# Designing a minibinder against a bacterial pyridoxamine 5'-phosphate oxidase-like domain

A tyrosine, offering both an aromatic ring and a hydroxyl, sits among the strands that form this site. The target is a bacterial protein annotated as containing a putative pyridoxamine 5'-phosphate oxidase domain, and the binder is a 90-residue helical miniprotein. All structures and binding effects here come from computer models and have not been measured.

Target sequence: MKLTDEMKNVLKVGSDNSVVTYITTSSCDGSCNVHLQPYTDVYKDEFIFAPDLFAQKTKININENRLAVLTIAHPSEGKTWAFRGPCNLIQWGHPPKFNFHGVTAGDVLEKWGDWGSLESFDSVDDDIKPKAIGQRGVFVLKVEEVYSYKADESGSKIL

Starting binder: GPELGSKAARFRLLQELFDSAQDILAEFREENGISPDEILSEEDEEDAKDFMWERMREVIEASGFDAEELEPVVMQMIENMLEMRRAALQ

Modelled complex:
């Protein structure tokens, strides 16, 4: 999968405050979760990284059902994309030989430090913030399909 | 205005709405006699979206946000959730 430069720019951390980004997951019994992900990043034109901000239901769901959809809604630009594929969580303390479609813990750690000052943490309870920092993990989504919800594309698969 | 000024307040509202989304969907199913594990028909899915939007719109407005401004993203989030649920039940 080759993400376009435009997609990669919108996926990079914090470029526009009007963007709403979220991950949709489900368990095997159909229970769904939608979790806001205000910051993402791209790796090798094919993967999206998103921080684990106490996304407990998301973690449960991807352990049962690896499929996730990350959606970026950019209404001021008329651009909405959904990125669909298998997803895994790499957490602090994972073995060095962890490998998810060629992505290692080391690859993820190179990106990790950029997310420590995210404004979205302002909405997290002060009692939770230290625990969230101590439980650092990153969701790794391998992008297999991209859908566009632009006015003239209305949910069309574009890659 | 102050009700529209904070990215963090908007994200918190959206997260609160979708933390309750499964309960709202369960209420829709119960009211319409649809079992929890049944795949919704196209008609029922459209009705579920309307039901969920109606409940979420009330919370958005009570929180001081402009429901018309948020409607496109909230409806997209509802659609994505229902799509994922349908895929999981197949």
């Amino acid at each position: 999968m080759k993400l376009t430069d435009e997609m990669k720019n919108v996926l990079k951390v914090g470029s526009d405050n009007s963007v709403v980004t979220y991950i949709t997951t489900s368990s095997c019994d159909g229970s769904c979760n939608v979790h806001l992900q205000p910051y993402t990043d791209v790796y090798k034109d094919e993967f999206i990284f998103a921080p684990d901000l106490f996304a407990q239901k998301t973690k449960i769901n991807i352990n049962e059902n690896r499929l996730a959809v990350l959606t970026i809604a950019h209404p001021s630009e008329g651009k909405t994309w959904a990125f669909r594929g298998p997803c895994n969580l790499i957490q602090w303390g994972h073995p060095p030989k962890f490998n998810f479609h060629g992505v290692t813990a080391g690859d993820v750690l190179e990106k990790w430090g950029d997310w420590g000052s995210l404004e979205s943490f302002d909405s997290v309870d002060d009692d939770i913030k230290p625990k969230a920092i101590g439980q650092r993990g990153v969701f790794v989504l391998k992008v297999e399909e991209v859908y566009s919800y632009k006015a003239d594309e209305s949910g069309s698969k574009i890659l | 205005g102050p009700e529209l000024g904070s990215k963090a307040a908007r994200f918190r509202l959206l997260q609160e709405l979708f933390d309750s989304a499964q309960d709202i969907l369960a209420e829709f199913r119960e009211e319409n006699g649809i079992s929890p594990d049944e795949i919704l028909s196209e008609e029922d899915e459209e009705d579920a979206k309307d039901f969920m939007w109606e409940r979420m719109r009330e919370v958005i407005e009570a929180s001081g946000f402009d429901a018309e401004e948020l409607e496109p993203v909230v409806m997209q989030m509802i659609e994505n959730m229902l799509e994922m649920r349908r895929a999981a039940l197949q």

The starting binder lays helices 1 and 3 against the target. Each design below makes substitutions in the running best and is compared with it.

## 1. Phe18Met

Phe18Met in helix 1 strengthens predicted binding and becomes the running best. Both side chains rest against target Val34, and binder Gln22 loses its contact with target Ser31. The contacts don't explain the gain, though flexible methionine may settle against the strand more easily than a rigid ring.

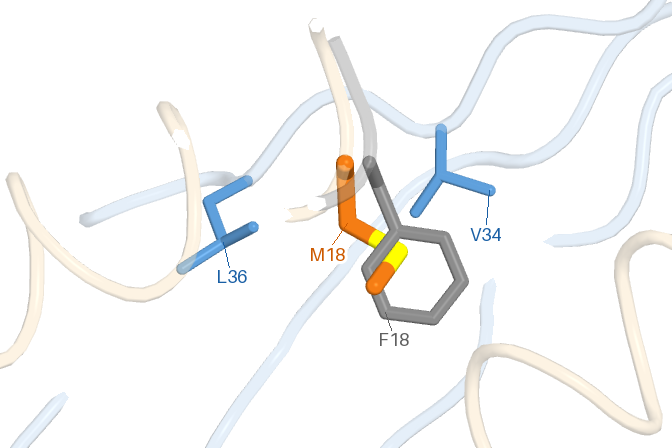
Phe18Met near target Val34 and Leu36, with the old side chain gray, the new one orange and target residues blue. These views use one predicted model apiece and draw its polar contacts as dashes; the description keeps to bonds found in a majority of the models.

## 2. Asn80His

With Asn80His in helix 3, predicted binding is much weaker. Asparagine touches and hydrogen-bonds to target Tyr22. Histidine keeps that bond and adds others to target Thr71 and Tyr149, but binder Glu83 loses its own bond to Tyr149. The larger ring may disturb its neighbors more than its new bonds are worth.

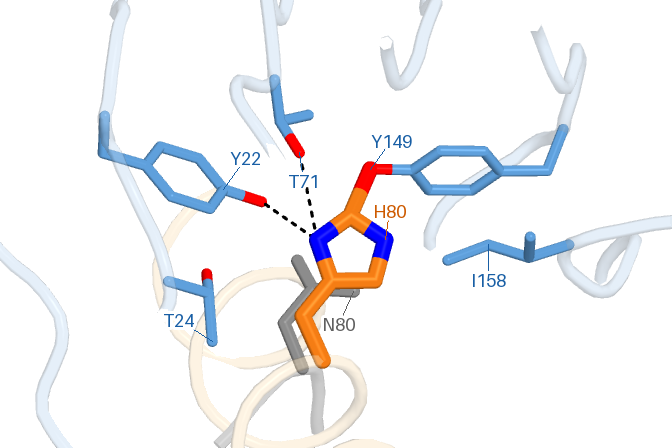
Asn80His with target Tyr22, Thr24, Thr71 and Tyr149.

## 3. Phe11Glu and Asn80His

Pairing Phe11Glu with Asn80His also leaves predicted binding far weaker. In helix 1, phenylalanine covers target Leu36, Gln37 and Pro38, whereas glutamate only grazes that area. His80 bonds as before, and binder Met84 loses target Cys32 and Val69. Since histidine alone is already costly, this says little about Glu11.

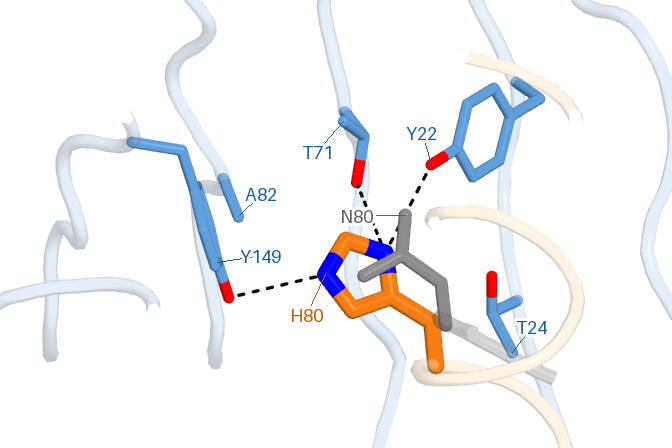
Asn80His beside target Tyr22, Thr71, Ala82 and Tyr149.

## 4. Ala8His, Arg12Gln, Val73Phe and Met77Ser

Ala8His, Arg12Gln, Val73Phe and Met77Ser together weaken predicted binding sharply. Previously, binder Ala8 and Arg12 lie near target Asp127, Val73 meets target Val20, and Met77 meets target Tyr22 and Leu36. The new design has no reliable placement, so its contacts can't be read. Crowding at 73 or lost hydrophobic surface at 77 could contribute, but neither is isolated.

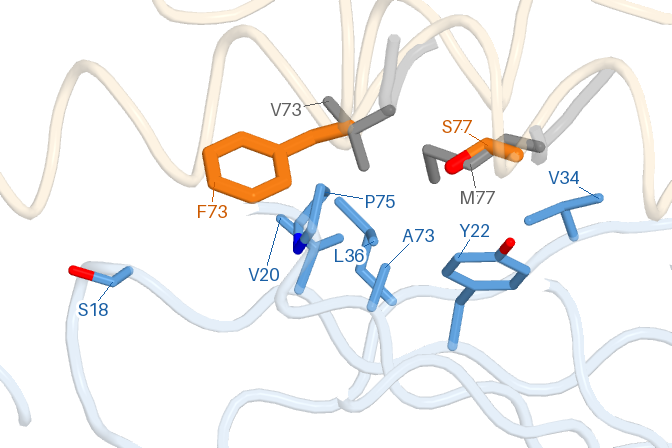
Val73Phe and Met77Ser with target Val20, Tyr22, Val34 and Leu36.

## 5. Lys7Arg, Gln22Asn, Gln76Leu and Asn80His

Predicted binding is essentially unchanged by Lys7Arg, Gln22Asn, Gln76Leu and Asn80His, so the running best stays. Arg7 trades lysine's contacts with target Asp16, Asn17 and Asp125 for a hydrogen bond to the target's Ser15 backbone. Asn22 preserves the bond to the backbone of target Cys32, and Leu76 keeps target Tyr149 but loses target Thr80. His80 again bonds to target Tyr22, Thr71 and Tyr149. The other substitutions may offset its cost, though the contacts don't show how.

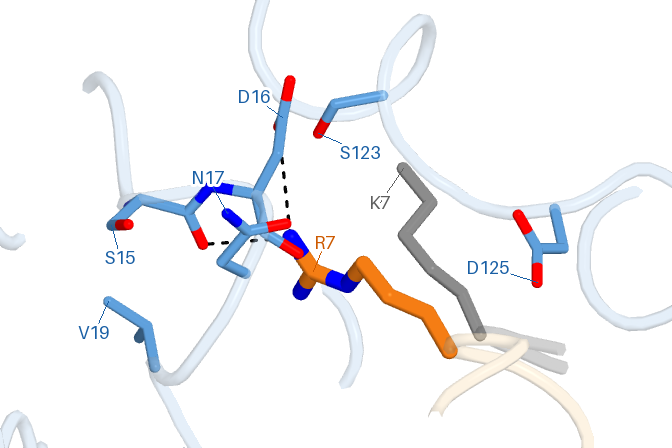
Lys7Arg near target Ser15, Asp16, Asn17 and Asp125.

## 6. Val73Leu and Met84Ile

Val73Leu with Met84Ile, both in helix 3, gives much weaker predicted binding. In the running best, Val73 touches target Val20, while Met84 reaches across target Thr24, Thr25, Ser26, Cys32, Ala68 and Val69. After the substitutions, the model cannot place the binder with confidence. Shorter, branched isoleucine may fail to fill methionine's space, but Leu73 could also be responsible.

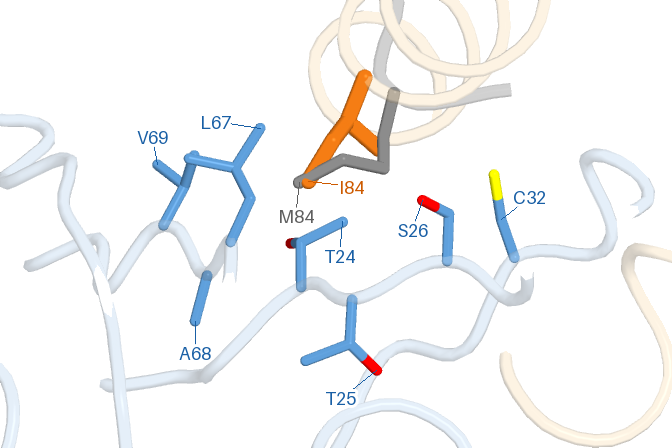
Met84Ile among target Thr24, Thr25, Ser26, Cys32 and Val69.

## 7. Arg10Asp

Arg10Asp in helix 1 causes a large drop in predicted binding. Arginine hydrogen-bonds to the backbone of target Asn17, whereas aspartate makes no lasting contact. The likely reason is that aspartate is too short and cannot donate a bond to a backbone carbonyl. Its charge may also suit the neighboring target Asp16 poorly.

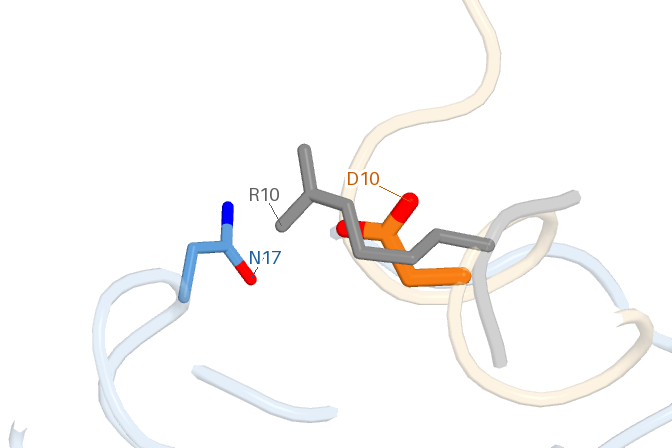
Arg10Asp beside target Asn17.

## 8. Ala26Arg and Val73Ile

Predicted binding is stronger with Ala26Arg and Val73Ile, and both carry forward. Binder position 26, in helix 1, has no persistent target contact before or after. Ile73 keeps valine's contact with target Val20 and extends to Pro75, a plausible benefit of slightly more hydrophobic bulk, though the two substitutions aren't separated. Binder Arg85 loses its bond to the target's Gly30 backbone along the way.

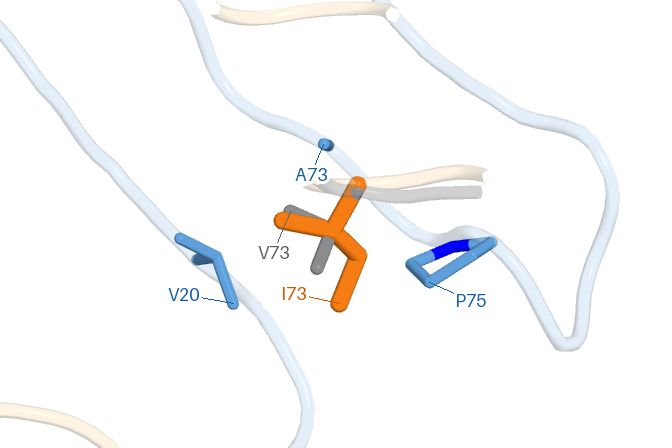
Val73Ile with target Val20, Ala73 and Pro75.

## 9. Asn80His

On this new background, Asn80His makes predicted binding much weaker. Asparagine here bonds to both target Tyr22 and Tyr149, while histidine keeps only the Tyr22 bond and leans against target Thr71. Binder Gln76 and Glu83 also lose Tyr149, suggesting that the ring unsettles this part of helix 3.

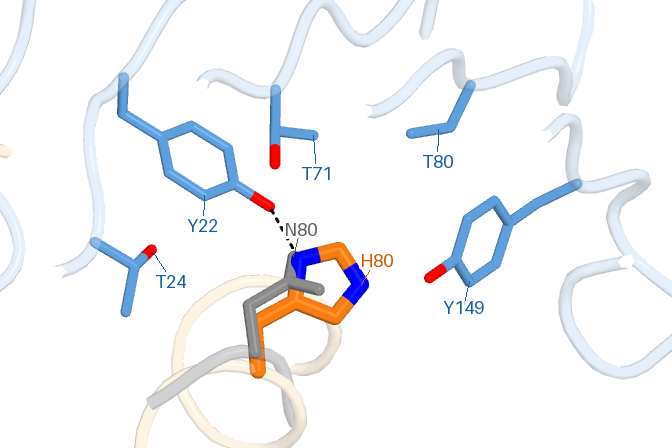
Asn80His with target Tyr22, Thr71, Thr80 and Tyr149.

## 10. Phe11Glu, Ile34Phe, Lys49Arg and Glu79Tyr

The combination of Phe11Glu, Ile34Phe, Lys49Arg and Glu79Tyr yields stronger predicted binding and becomes the running best. Glu11 retains target Leu36 but gives up phenylalanine's contacts with Pro38 and Ile128. Binder positions 34, in a loop, and 49, in helix 2, stay out of the interface.

In helix 3, Tyr79 lies against target Tyr149 and Ser154, where glutamate made no regular contact. Binder Met18 also spreads onto target Tyr22, His35 and Leu36. The added aromatic contact is an attractive explanation, but no single substitution can take the credit.

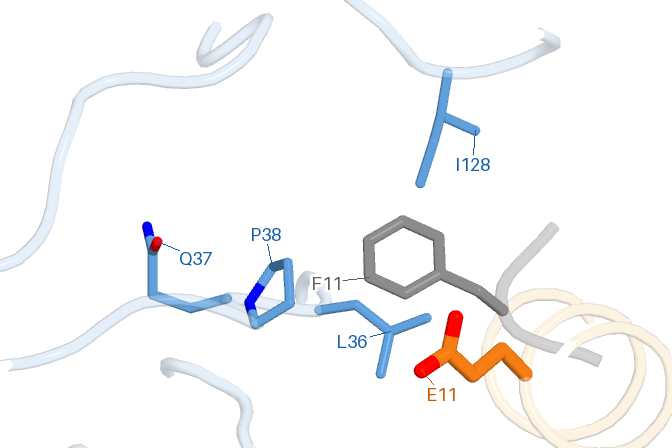
Phe11Glu near target Leu36, Gln37, Pro38 and Ile128.

## 11. Asn80His

Applied to the updated running best, Asn80His weakens predicted binding. Asparagine now nestles against target Thr24 and Val69 and bonds to Thr71. Histidine keeps the Thr71 bond but shifts toward target Tyr22 and Tyr149, and binder Met18 loses target Tyr22, His35 and Leu36. A bigger residue here may change how both helices sit.

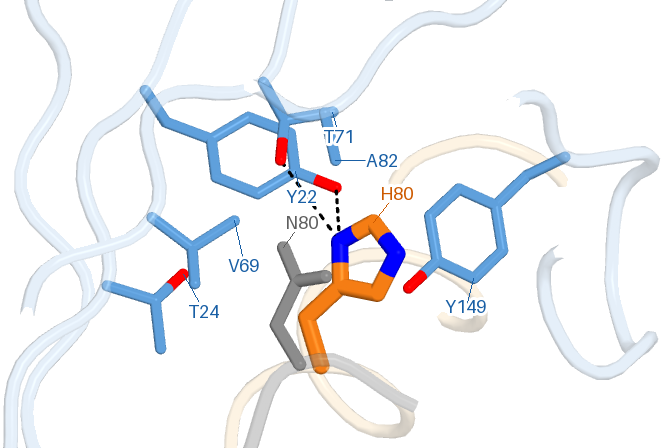
Asn80His among target Tyr22, Thr24, Val69, Thr71 and Tyr149.

## 12. Met18Phe, Met77Phe, Tyr79His and Ala87Leu

Predicted binding falls steeply with Met18Phe, Met77Phe, Tyr79His and Ala87Leu. Phe18 loses target His35, while Phe77 keeps methionine's contacts with target Tyr22 and Val34. His79 holds target Tyr149 but not Ser154, and Leu87 rests on target Arg84, which alanine only brushed. The result agrees with the earlier preference for methionine at 18, although any of these substitutions could contribute.

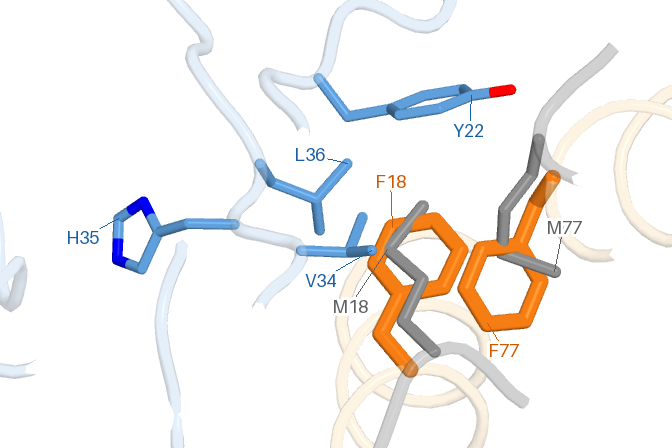
Met18Phe and Met77Phe with target Tyr22, Val34, His35 and Leu36.

## 13. Lys7Arg

Lys7Arg by itself, in helix 1, gives far weaker predicted binding. Lysine only skims target Asn17, while arginine lies against it and forms a hydrogen bond. The contacts don't account for the loss, and the same substitution was part of the neutral design 5, so context may matter.

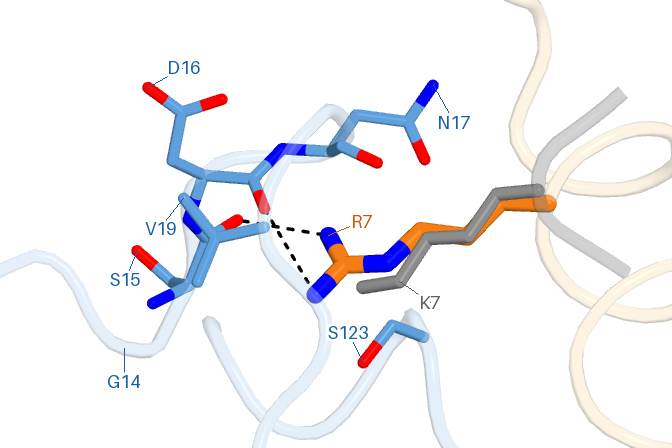
Lys7Arg beside target Ser15, Asp16, Asn17 and Val19.

## 14. Pro72Thr

Pro72Thr in helix 3 greatly weakens predicted binding. Proline makes only glancing contact with target Thr80 and Tyr149, whereas threonine touches target Pro75. Next door, binder Ile73 loses target Ala73 and its backbone bond to target Tyr22. Proline's rigidity may help position this stretch of the helix.

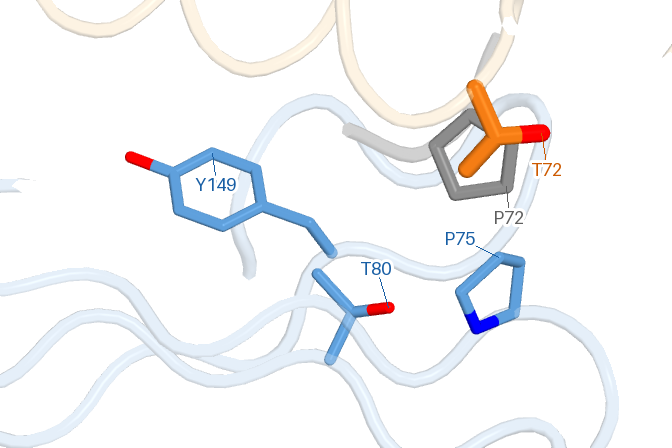
Pro72Thr with target Pro75, Thr80 and Tyr149.

## 15. Ala88Tyr

With Ala88Tyr near the end of helix 3, predicted binding is much weaker. Alanine touches target Cys28. Tyrosine adds a bond to that residue's backbone and reaches target Gly30 and Asn65, but binder Met18 loses target Tyr22, His35 and Leu36. Bulk at this end may tilt the binder away from more useful contacts.

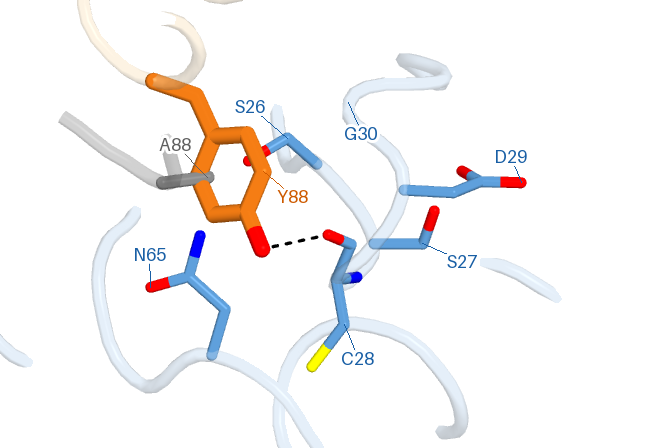
Ala88Tyr near target Cys28, Asp29, Gly30 and Asn65.

## 16. Asn80Tyr

Asn80Tyr leaves predicted binding far weaker. Tyrosine keeps target Thr24 and Val69, reaches Ala82 and Tyr149, and bonds to Tyr149 in place of Thr71. Binder Met18 again loses target Tyr22, His35 and Leu36. As with histidine, the ring seems to gain local contacts at the expense of overall fit.

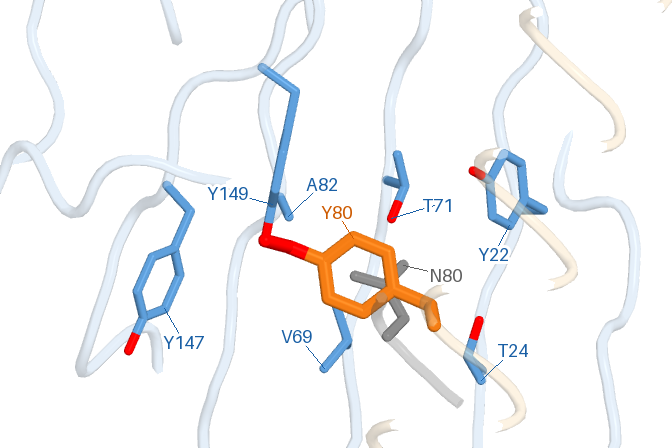
Asn80Tyr among target Thr24, Val69, Thr71, Ala82 and Tyr149.

## The overall best

Design 10 is the overall best, with a confidently modelled interface and much stronger predicted binding than the start. It carries Phe11Glu, Phe18Met, Ala26Arg, Ile34Phe, Lys49Arg, Val73Ile and Glu79Tyr.

Final binder: GPELGSKAARERLLQELMDSAQDILREFREENGFSPDEILSEEDEEDARDFMWERMREVIEASGFDAEELEPIVMQMIYNMLEMRRAALQ

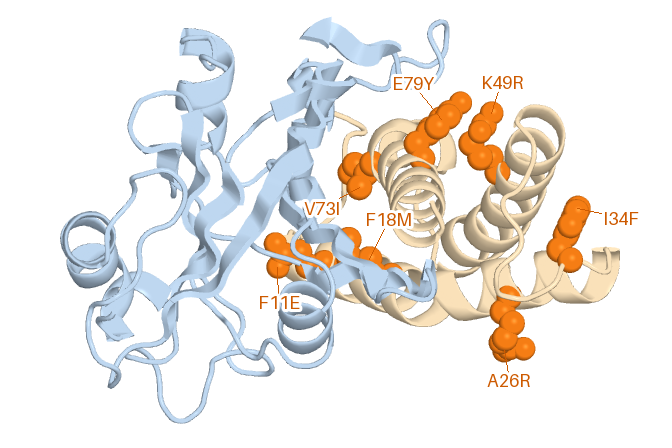
The final complex, with the target pale blue, the binder pale orange and side chains that differ from the start as orange spheres.

## What this target wants

The predictions favor flexible hydrophobic side chains along the target's strands. Binder Met18 and Met77 meet target Tyr22 and Val34, Met81 covers Cys32 and Val34, and Met84 reaches Ser26, Leu67 and Val69. Of these, only Met18 is supported by a single substitution. Isoleucine at 73, against target Val20 and Pro75, and tyrosine at 79, against target Tyr149, also appear suitable, though each arrived with other changes.

For polar contacts, the models favor arginine at binder position 10, bonding to the target's Asn17 backbone, and a compact asparagine at 80. Binder Gln15 and Gln22 add bonds to the target backbone at Leu36 and Cys32.

The predictions argue against rings at binder positions 18 and 80, aspartate at 10, threonine in place of Pro72, tyrosine in place of Ala88 and, on the final background, arginine at 7. Several of these add hydrogen bonds yet weaken predicted binding, so judge a new contact by what happens to the rest of the interface.